Changing a nanobody's interface with a putative tRNA methyltransferase

The target is a putative tRNA (adenine(37)-N6)-methyltransferase from Stappiaceae.

Target sequence: MMNTTLRVIGTVRPFAEGFRVTIDKDYAPGLKGLSDFSHAIVVWLAHETDTDGSQHALSFPSPYTASEEAVGVFATRSPQRPNPVCFSIVHLLSVDETKGVITTPFIDTLPDTPVIDIKPYFPASDLVKSASIPRHFGHWPSCYEDSASFDWDAEFR

Starting nanobody, numbered sequentially along the chain: QVKLEESGGGSVQAGGSLRLSCAASGHTSNILYMGWFRQVPGKEREGVARIFPKTGTTWYADSVRDRFTISQDNAKNTVYLQMNSLKLEDTAIYYCTLRKHYDGFFSPGSAVWGQGTQVTVSS

Structure prediction before any mutation:
Amino acid sequence: MMNTTLRVIGTVRPFAEGFRVTIDKDYAPGLKGLSDFSHAIVVWLAHETDTDGSQHALSFPSPYTASEEAVGVFATRSPQRPNPVCFSIVHLLSVDETKGVITTPFIDTLPDTPVIDIKPYFPASDLVKSASIPRHFGHWPSCYEDSASFDWDAEFR
Amino acid sequence: QVKLEESGGGSVQAGGSLRLSCAASGHTSNILYMGWFRQVPGKEREGVARIFPKTGTTWYADSVRDRFTISQDNAKNTVYLQMNSLKLEDTAIYYCTLRKHYDGFFSPGSAVWGQGTQVTVSS
């Protein structure tokens, strides 16, 4: 049996323009160079989804309105999964390496959500031009920028 | 889809109080936060107060802290902004807003906005 320890490096909190990710003082030097990127991937823990019934669920009956089929948890982005590790691509409005503060217009997290990692967005590794998804999602936006105008309410059960 | 219906704006003398209401209807599941922004003509829209229903966490702009209070009803579909000790600088159009969460999937999600309600503070 292997035990694995992850370190919380920061926290997400609301801020006037949107949100800020505050990085603990000991890890703030790791932000050097991040301000040269327009976007980053923030890896966070869905610490508020911990329920006994959802911890061991490996499938969902029909999570999407576009299909009646059951879906395995690893074919979803649900935070209700064995390890509730989630990530969000965020637009970097500012990065203050000295104070350990990153600001972004939006991140889909609750206040006080623990952050466990940050990676810069690299098109060379993070963009797959030929990716495909199930046909019943064919009407979904094809990129990050188009998602803002899409009616996501209509797509989740 | 979600619709927001605002009420409670108007005119008041400095030092007075107003209470704004915003009711959400339609698909009201998965609300990340509801809140209020305001805009003075010719200036950028600024955040006033937000409430995160799941945790009860609130946020306030420094300019309104201790004077304004955001709260919600038990069904968590209606939010209120109690505005006390109003100042001339609080004159603005106040917009109710709502954002949802979709399992970390959706970004840069669009907010839902109300039509706006005018608050005018006079001396």

All structures and binding effects described here come from computation, not measurement.

Candidate 1 puts tyrosine in place of Thr57, a residue of the binder's CDR2 loop that rests on target Pro111. Computed binding goes up, and this design becomes the parent for further changes. Tyr57 keeps Pro111 and also reaches target Pro14, probably because a broad aromatic ring can span proline rings that a short threonine cannot.

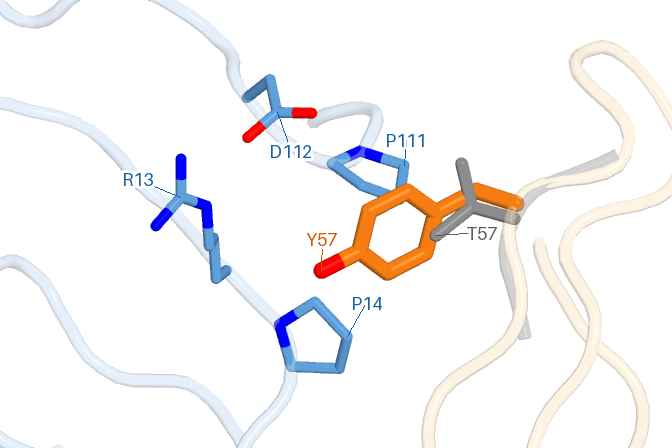
Tyrosine (orange) in place of Thr57 (gray), with target Arg13, Pro14, Pro111 and Asp112 in blue. The close-ups each come from a single predicted structure, whose polar contacts are dashed; some don't hold up in repeat predictions, and the text doesn't count them.

Candidate 2 makes two CDR3 changes: glycine in place of His101 and tyrosine in place of the binder's Phe106. Both old residues only graze target Asp108. Predicted affinity is higher, and both changes are carried forward. Tyr106 lies against target Ser147 and Trp152, as phenylalanine did in the starting design, and binder Asn30 gains a hydrogen bond to target Asp153. Glycine may help the loop settle, but neither change is tested alone.

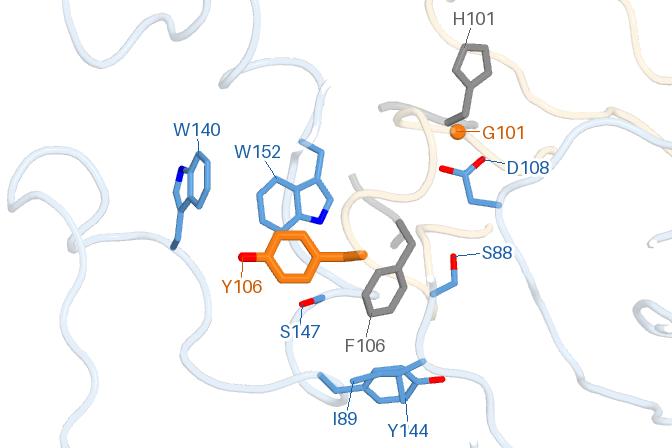
Glycine in place of His101 and tyrosine in place of binder Phe106, near target Asp108, Ser147 and Trp152.

Candidate 3 has glutamate in place of Ser29, lysine in place of Asn30, glutamine in place of Ser107 and tryptophan in place of Gly109. Ser29 brushes target Asp153, to which Asn30 hydrogen-bonds. Ser107 touches target Tyr144 and bonds to the Ile89 backbone, while Gly109 skims target Phe106 and Ala148. Computed binding drops sharply. Trp109 meets target Ala148 and Gln107 meets Trp152, but both hydrogen bonds disappear, which may outweigh the new packing.

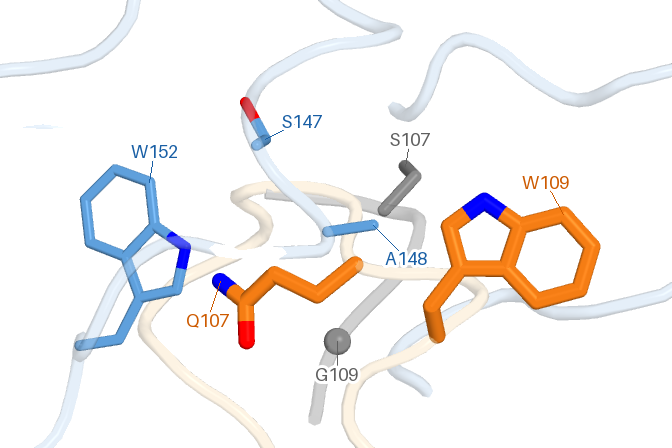
Glutamine in place of Ser107 and tryptophan in place of Gly109, near target Ser147, Ala148 and Trp152, with the parent overlaid on the new pose.

Candidate 4 places arginine at both Tyr102 and Ser107. Tyr102 lies against target Trp152, Asp153 and Phe156 and hydrogen-bonds to Asp108 and Asp153; Ser107 contacts target Ile89 and Tyr144. Predicted affinity is far lower, and no reliable binding arrangement emerges. Long, charged side chains plausibly fit this aromatic surface poorly.

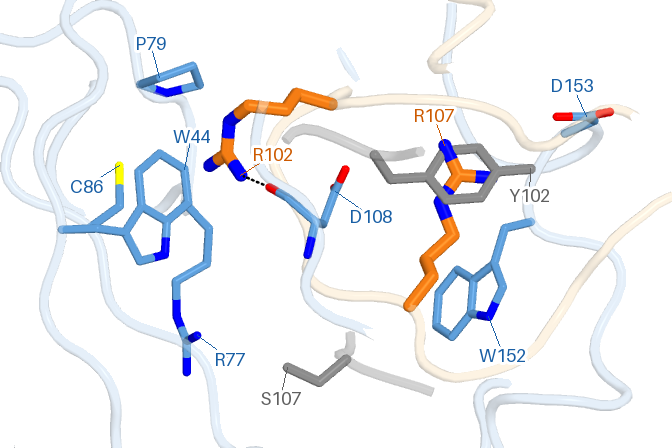
Arginine in place of Tyr102 and Ser107, with target Arg77, Asp108, Trp152 and Asp153.

Candidate 5 has leucine in place of Tyr33, phenylalanine in place of Tyr57, glutamate in place of Gly101 and isoleucine in place of Phe105. Tyr33 touches target Phe19, Tyr57 covers the target prolines, Gly101 grazes target Asp108, and Phe105 sits among target Arg77, Trp140, Trp152 and Phe156. The set is expected to hurt binding greatly. The binder cannot be placed with confidence, so lost aromatic packing is only a possible cause.

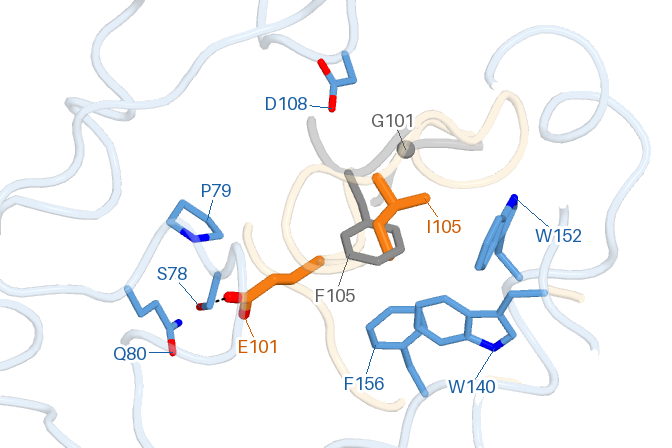
Isoleucine in place of Phe105 and glutamate in place of Gly101, with target Asp108, Trp140, Trp152 and Phe156.

Candidate 6 uses isoleucine in place of Tyr57, glutamine in place of Arg99, proline in place of Ser107 and glycine in place of Ser110. Tyr57 spans the prolines, Arg99 leans on target Phe106, and the serines bond to the target backbone at Ile89 and Ala148, respectively. Computed binding falls steeply. Gln99 keeps its partner, but Ile57 misses Pro14 and the serines' hydrogen bonds are gone. Either loss could contribute.

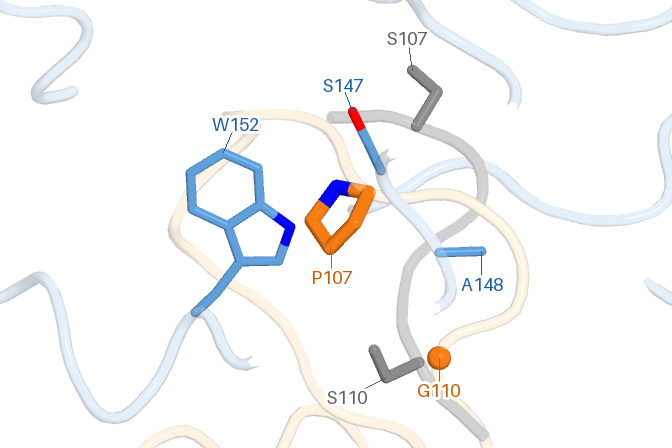
Proline in place of Ser107 and glycine in place of Ser110, near target Ser147, Ala148 and Trp152, with the parent overlaid on the new pose.

Candidate 7 puts valine in place of Phe52, which contacts target Pro14, Phe19 and Pro111, and tyrosine in place of Gly109, which skims target Phe106 and Ala148. Predicted affinity is much lower. The binder shifts, leaving Val52 on target Leu110 and Tyr109 on Ala148. Valine may be too small to anchor CDR2, although added bulk at 109 could also move the binder.

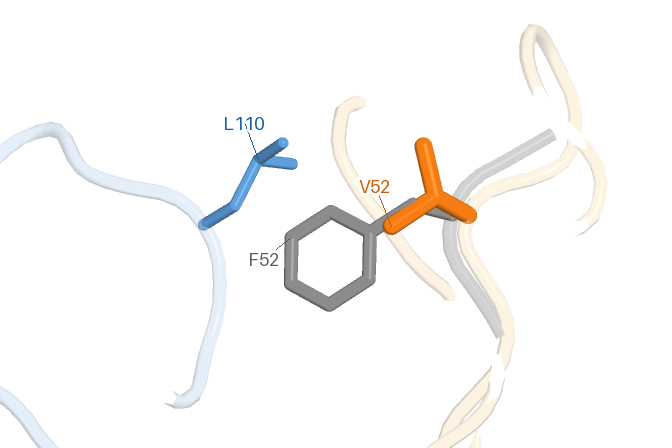
Valine in place of Phe52, beside target Leu110, with the parent overlaid on the new pose.

Candidate 8 has serine in place of Arg99, which rests on target Phe106, and tyrosine in place of Gly101, at the edge of target Asp108. Computed binding goes down a long way. Ser99 hardly reaches Phe106, Tyr101 adds no firm contact, and binder Asn30 loses its bond to target Asp153. Shortening 99 or crowding the loop at 101 may be responsible.

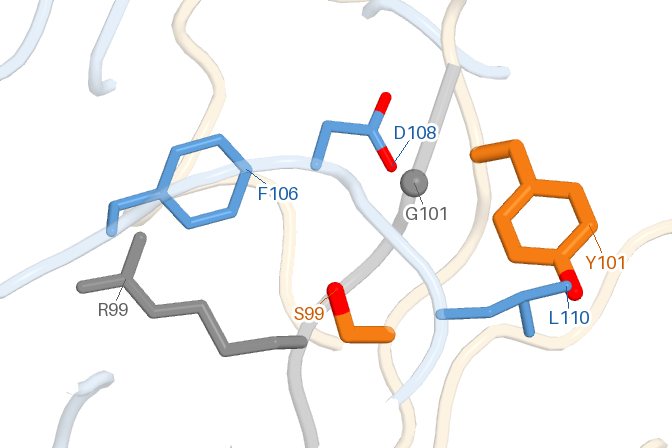
Serine in place of Arg99 and tyrosine in place of Gly101, with target Phe106, Asp108 and Leu110.

Candidate 9 combines isoleucine in place of Tyr57, asparagine in place of Arg99, glycine in place of Pro108 and alanine in place of Gly109. Tyr57 covers the prolines, Arg99 meets target Phe106, Pro108 fits against target Tyr144, Ser147 and Ala148, and Gly109 makes only glancing contact. These changes are expected to hurt badly. Ile57 again misses Pro14, and Gly108 retains little contact, suggesting that packing suffers in both loops.

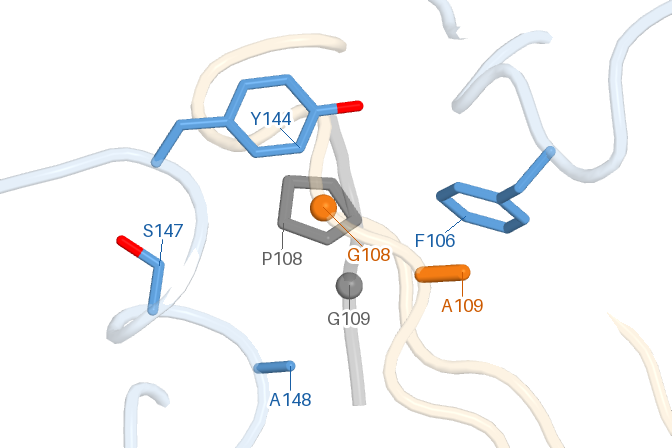
Glycine in place of Pro108 and alanine in place of Gly109, with target Phe106, Tyr144, Ser147 and Ala148.

Candidate 10 tries glutamine in place of Phe52, which touches target Pro14, Phe19 and Pro111, and lysine in place of Arg99, which touches target Phe106. Predicted affinity is lower. In a shifted pose, Gln52 hydrogen-bonds to target Glu48 and Lys99 forms a salt bridge with target Asp108. These polar contacts apparently fail to repay the lost aromatic packing.

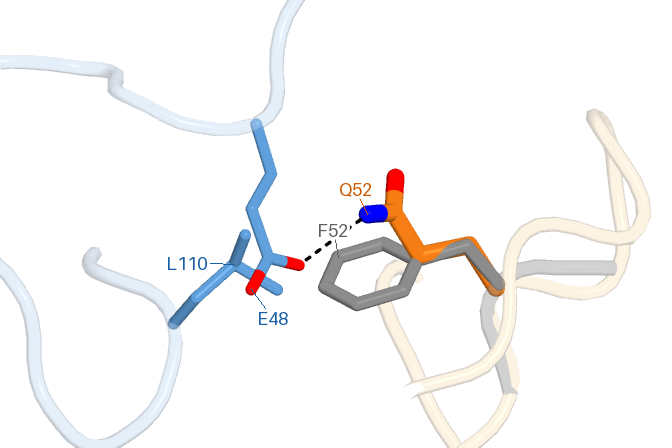
Glutamine in place of Phe52, near target Glu48 and Leu110, with the parent overlaid on the new pose.

Candidate 11 makes one change, phenylalanine in place of Asp103, which touches target Pro79 and bonds through its backbone to target Asp108. Computed binding goes down. Phe103 keeps these contacts and adds target Trp44 and Leu110, while binder Tyr102 and Pro108 lose packing on target Asp153 and Ser147, respectively. The ring may disturb its loop, but the contacts do not clearly explain the result.

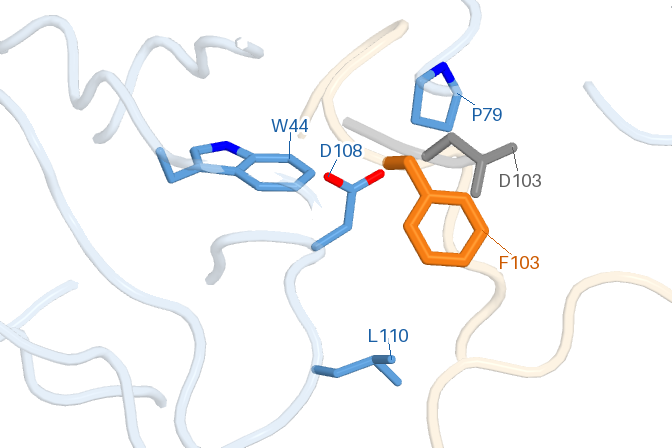
Phenylalanine in place of Asp103, with target Trp44, Pro79, Asp108 and Leu110.

Candidate 12 has proline in place of Arg99, the partner of target Phe106, and leucine in place of Tyr106, which lies on target Ser147 and Trp152. The pair is expected to hurt considerably. Pro99 scarcely reaches its partner, and Leu106 keeps only Trp152. Besides the lost packing, proline's restricted backbone may distort the base of CDR3.

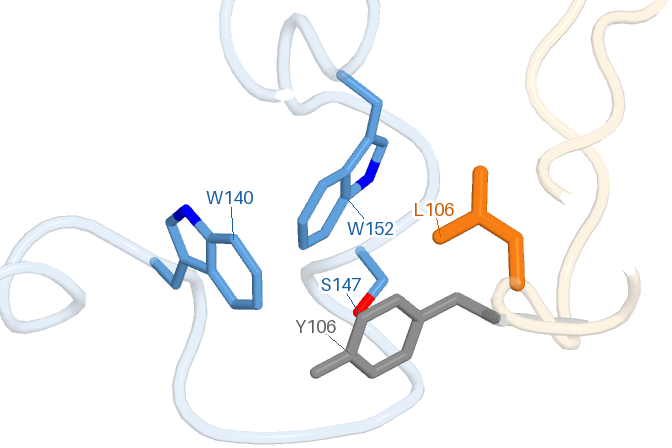
Leucine in place of Tyr106, with target Trp140, Ser147 and Trp152.

Candidate 13 carries aspartate in place of Tyr33, glutamate in place of Lys54, threonine in place of Tyr57 and glutamine in place of Arg99. The old residues touch target Phe19, Leu110, the prolines and Phe106, respectively. Predicted affinity is far lower. Glu54 and Gln99 keep their partners, whereas Asp33 has no stable contact and Thr57 loses Pro14, making the missing rings the likelier cause.

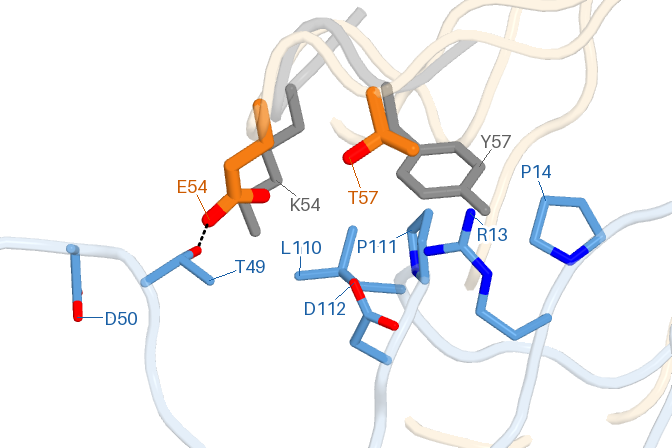
Threonine in place of Tyr57 and glutamate in place of Lys54, with target Pro14, Leu110 and Pro111.

Candidate 14 changes only Tyr57, putting leucine in place of the ring that covers target Pro14 and Pro111. Computed binding goes down sharply. Leu57 holds only Pro111, and binder Phe37, Gly47 and Arg50 lose contacts at target Ala16 and Glu17. Hydrophobicity alone seems insufficient; tyrosine's reach and flat shape may also help seat this target loop.

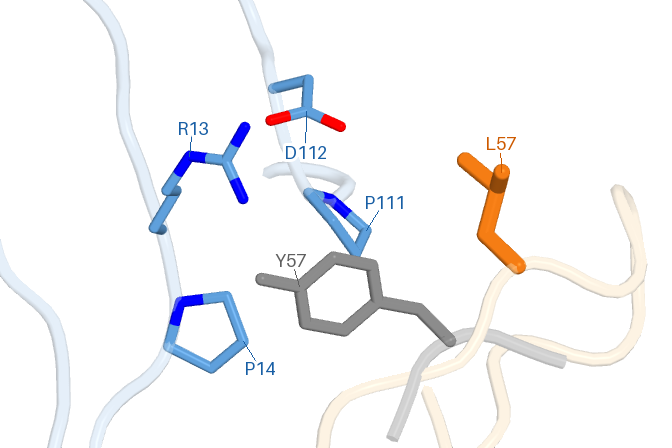
Leucine in place of Tyr57, with target Arg13, Pro14, Pro111 and Asp112.

Candidate 15 puts glutamate in place of Leu32, a CDR1 residue resting on target Phe106. The change is expected to hurt severely, and no dependable pose results. A likely reason is the cost of stripping water from a carboxylate beside a nonpolar ring, with the acidic target Asp108 nearby.

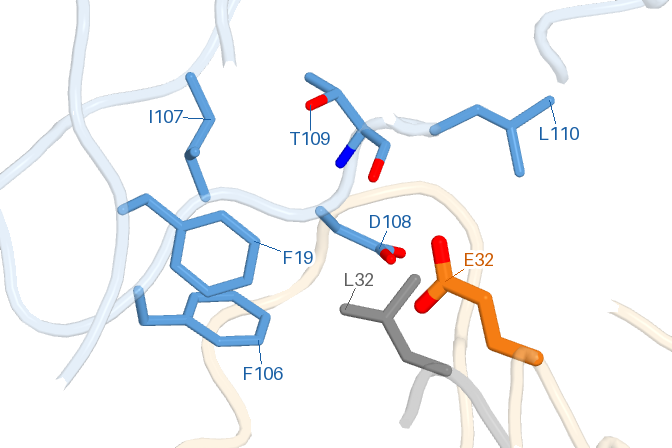
Glutamate in place of Leu32, with target Phe19, Phe106, Asp108 and Leu110.

Candidate 16 has glutamate in place of Lys54, leucine in place of Trp59, glutamine in place of Arg99 and arginine in place of Pro108. Lys54 touches target Leu110, Trp59 covers target Pro14 through Ala16, Arg99 meets target Phe106, and Pro108 contacts target Tyr144, Ser147 and Ala148. Predicted affinity is higher, and all four changes enter the parent. The first three positions keep their partners. Arg108 lies along target Tyr144, Glu145 and Ala148 and hydrogen-bonds to the Glu145 backbone. That bond may explain the gain, but no candidate isolates it.

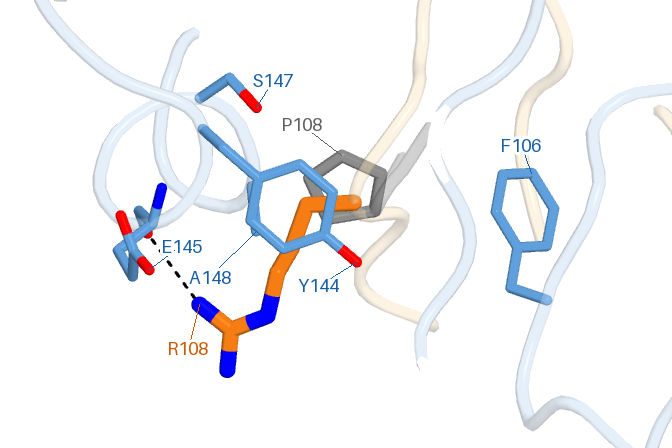
Arginine in place of Pro108, with target Tyr144, Glu145, Ser147 and Ala148.

Candidate 17 uses arginine in place of Tyr57, which spans the prolines, and glutamate in place of Ser110, which touches target Ala148. Computed binding falls far below the parent's. Glu110 keeps Ala148, while Arg57 gains a salt bridge to target Asp112 but loses Pro14. As with leucine, giving up the ring is probably costly, although Glu110 may contribute.

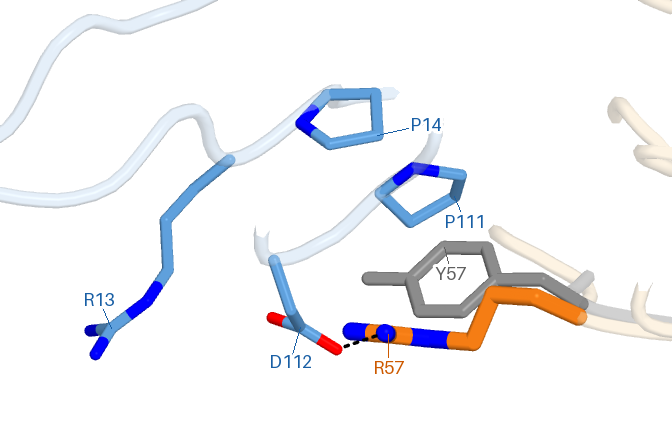
Arginine in place of Tyr57, with target Arg13, Pro14, Pro111 and Asp112.

The best design overall is candidate 16, with predicted affinity far above the starting nanobody's. Its accumulated changes are Glu54, Tyr57, Leu59, Gln99, Gly101, Tyr106 and Arg108.

Final sequence: QVKLEESGGGSVQAGGSLRLSCAASGHTSNILYMGWFRQVPGKEREGVARIFPETGYTLYADSVRDRFTISQDNAKNTVYLQMNSLKLEDTAIYYCTLQKGYDGFYSRGSAVWGQGTQVTVSS

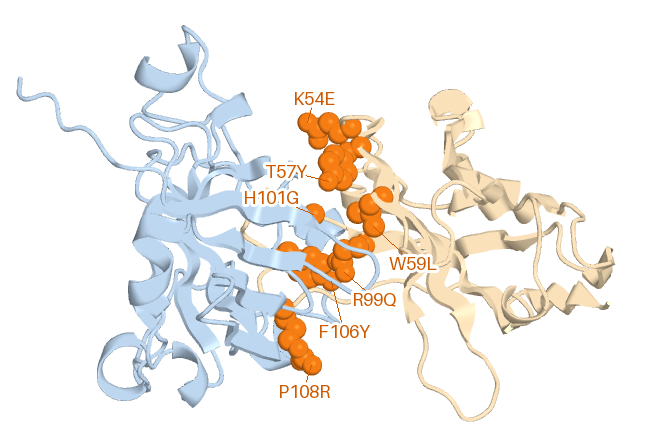
The final complex, with the target pale blue, the binder pale orange and side chains that differ from the start as orange spheres.

Against this target, the predictions favor aromatic binder residues over the patch formed by target Pro14, Phe19 and Pro111. The evidence is clearest for Tyr57, which outperforms threonine and leucine in single changes. Support for Phe52 and Tyr33 comes from combined changes. Facing target Phe106, the predictions favor nonpolar Leu32, and a long side chain such as arginine or glutamine appears to suit position 99. Positions 54 and 59 accept glutamate and leucine, at least in the final combination.

In CDR3, the favored design sets Tyr102, Phe105 and Tyr106 around target Trp152, while the backbone of binder residues 102 to 104 hydrogen-bonds to target Asp108. It keeps glycine at 101 and 109 and serine at 107 and 110, with Arg108 reaching the target helix at Glu145.

The predictions argue against glutamate at binder position 32, phenylalanine at 103, and sets of changes that remove the rings at 33, 52, 57, 102, 105 or 106. Both candidates that add a salt bridge while removing such a ring have lower computed binding, so a new contact should be weighed against the packing it displaces.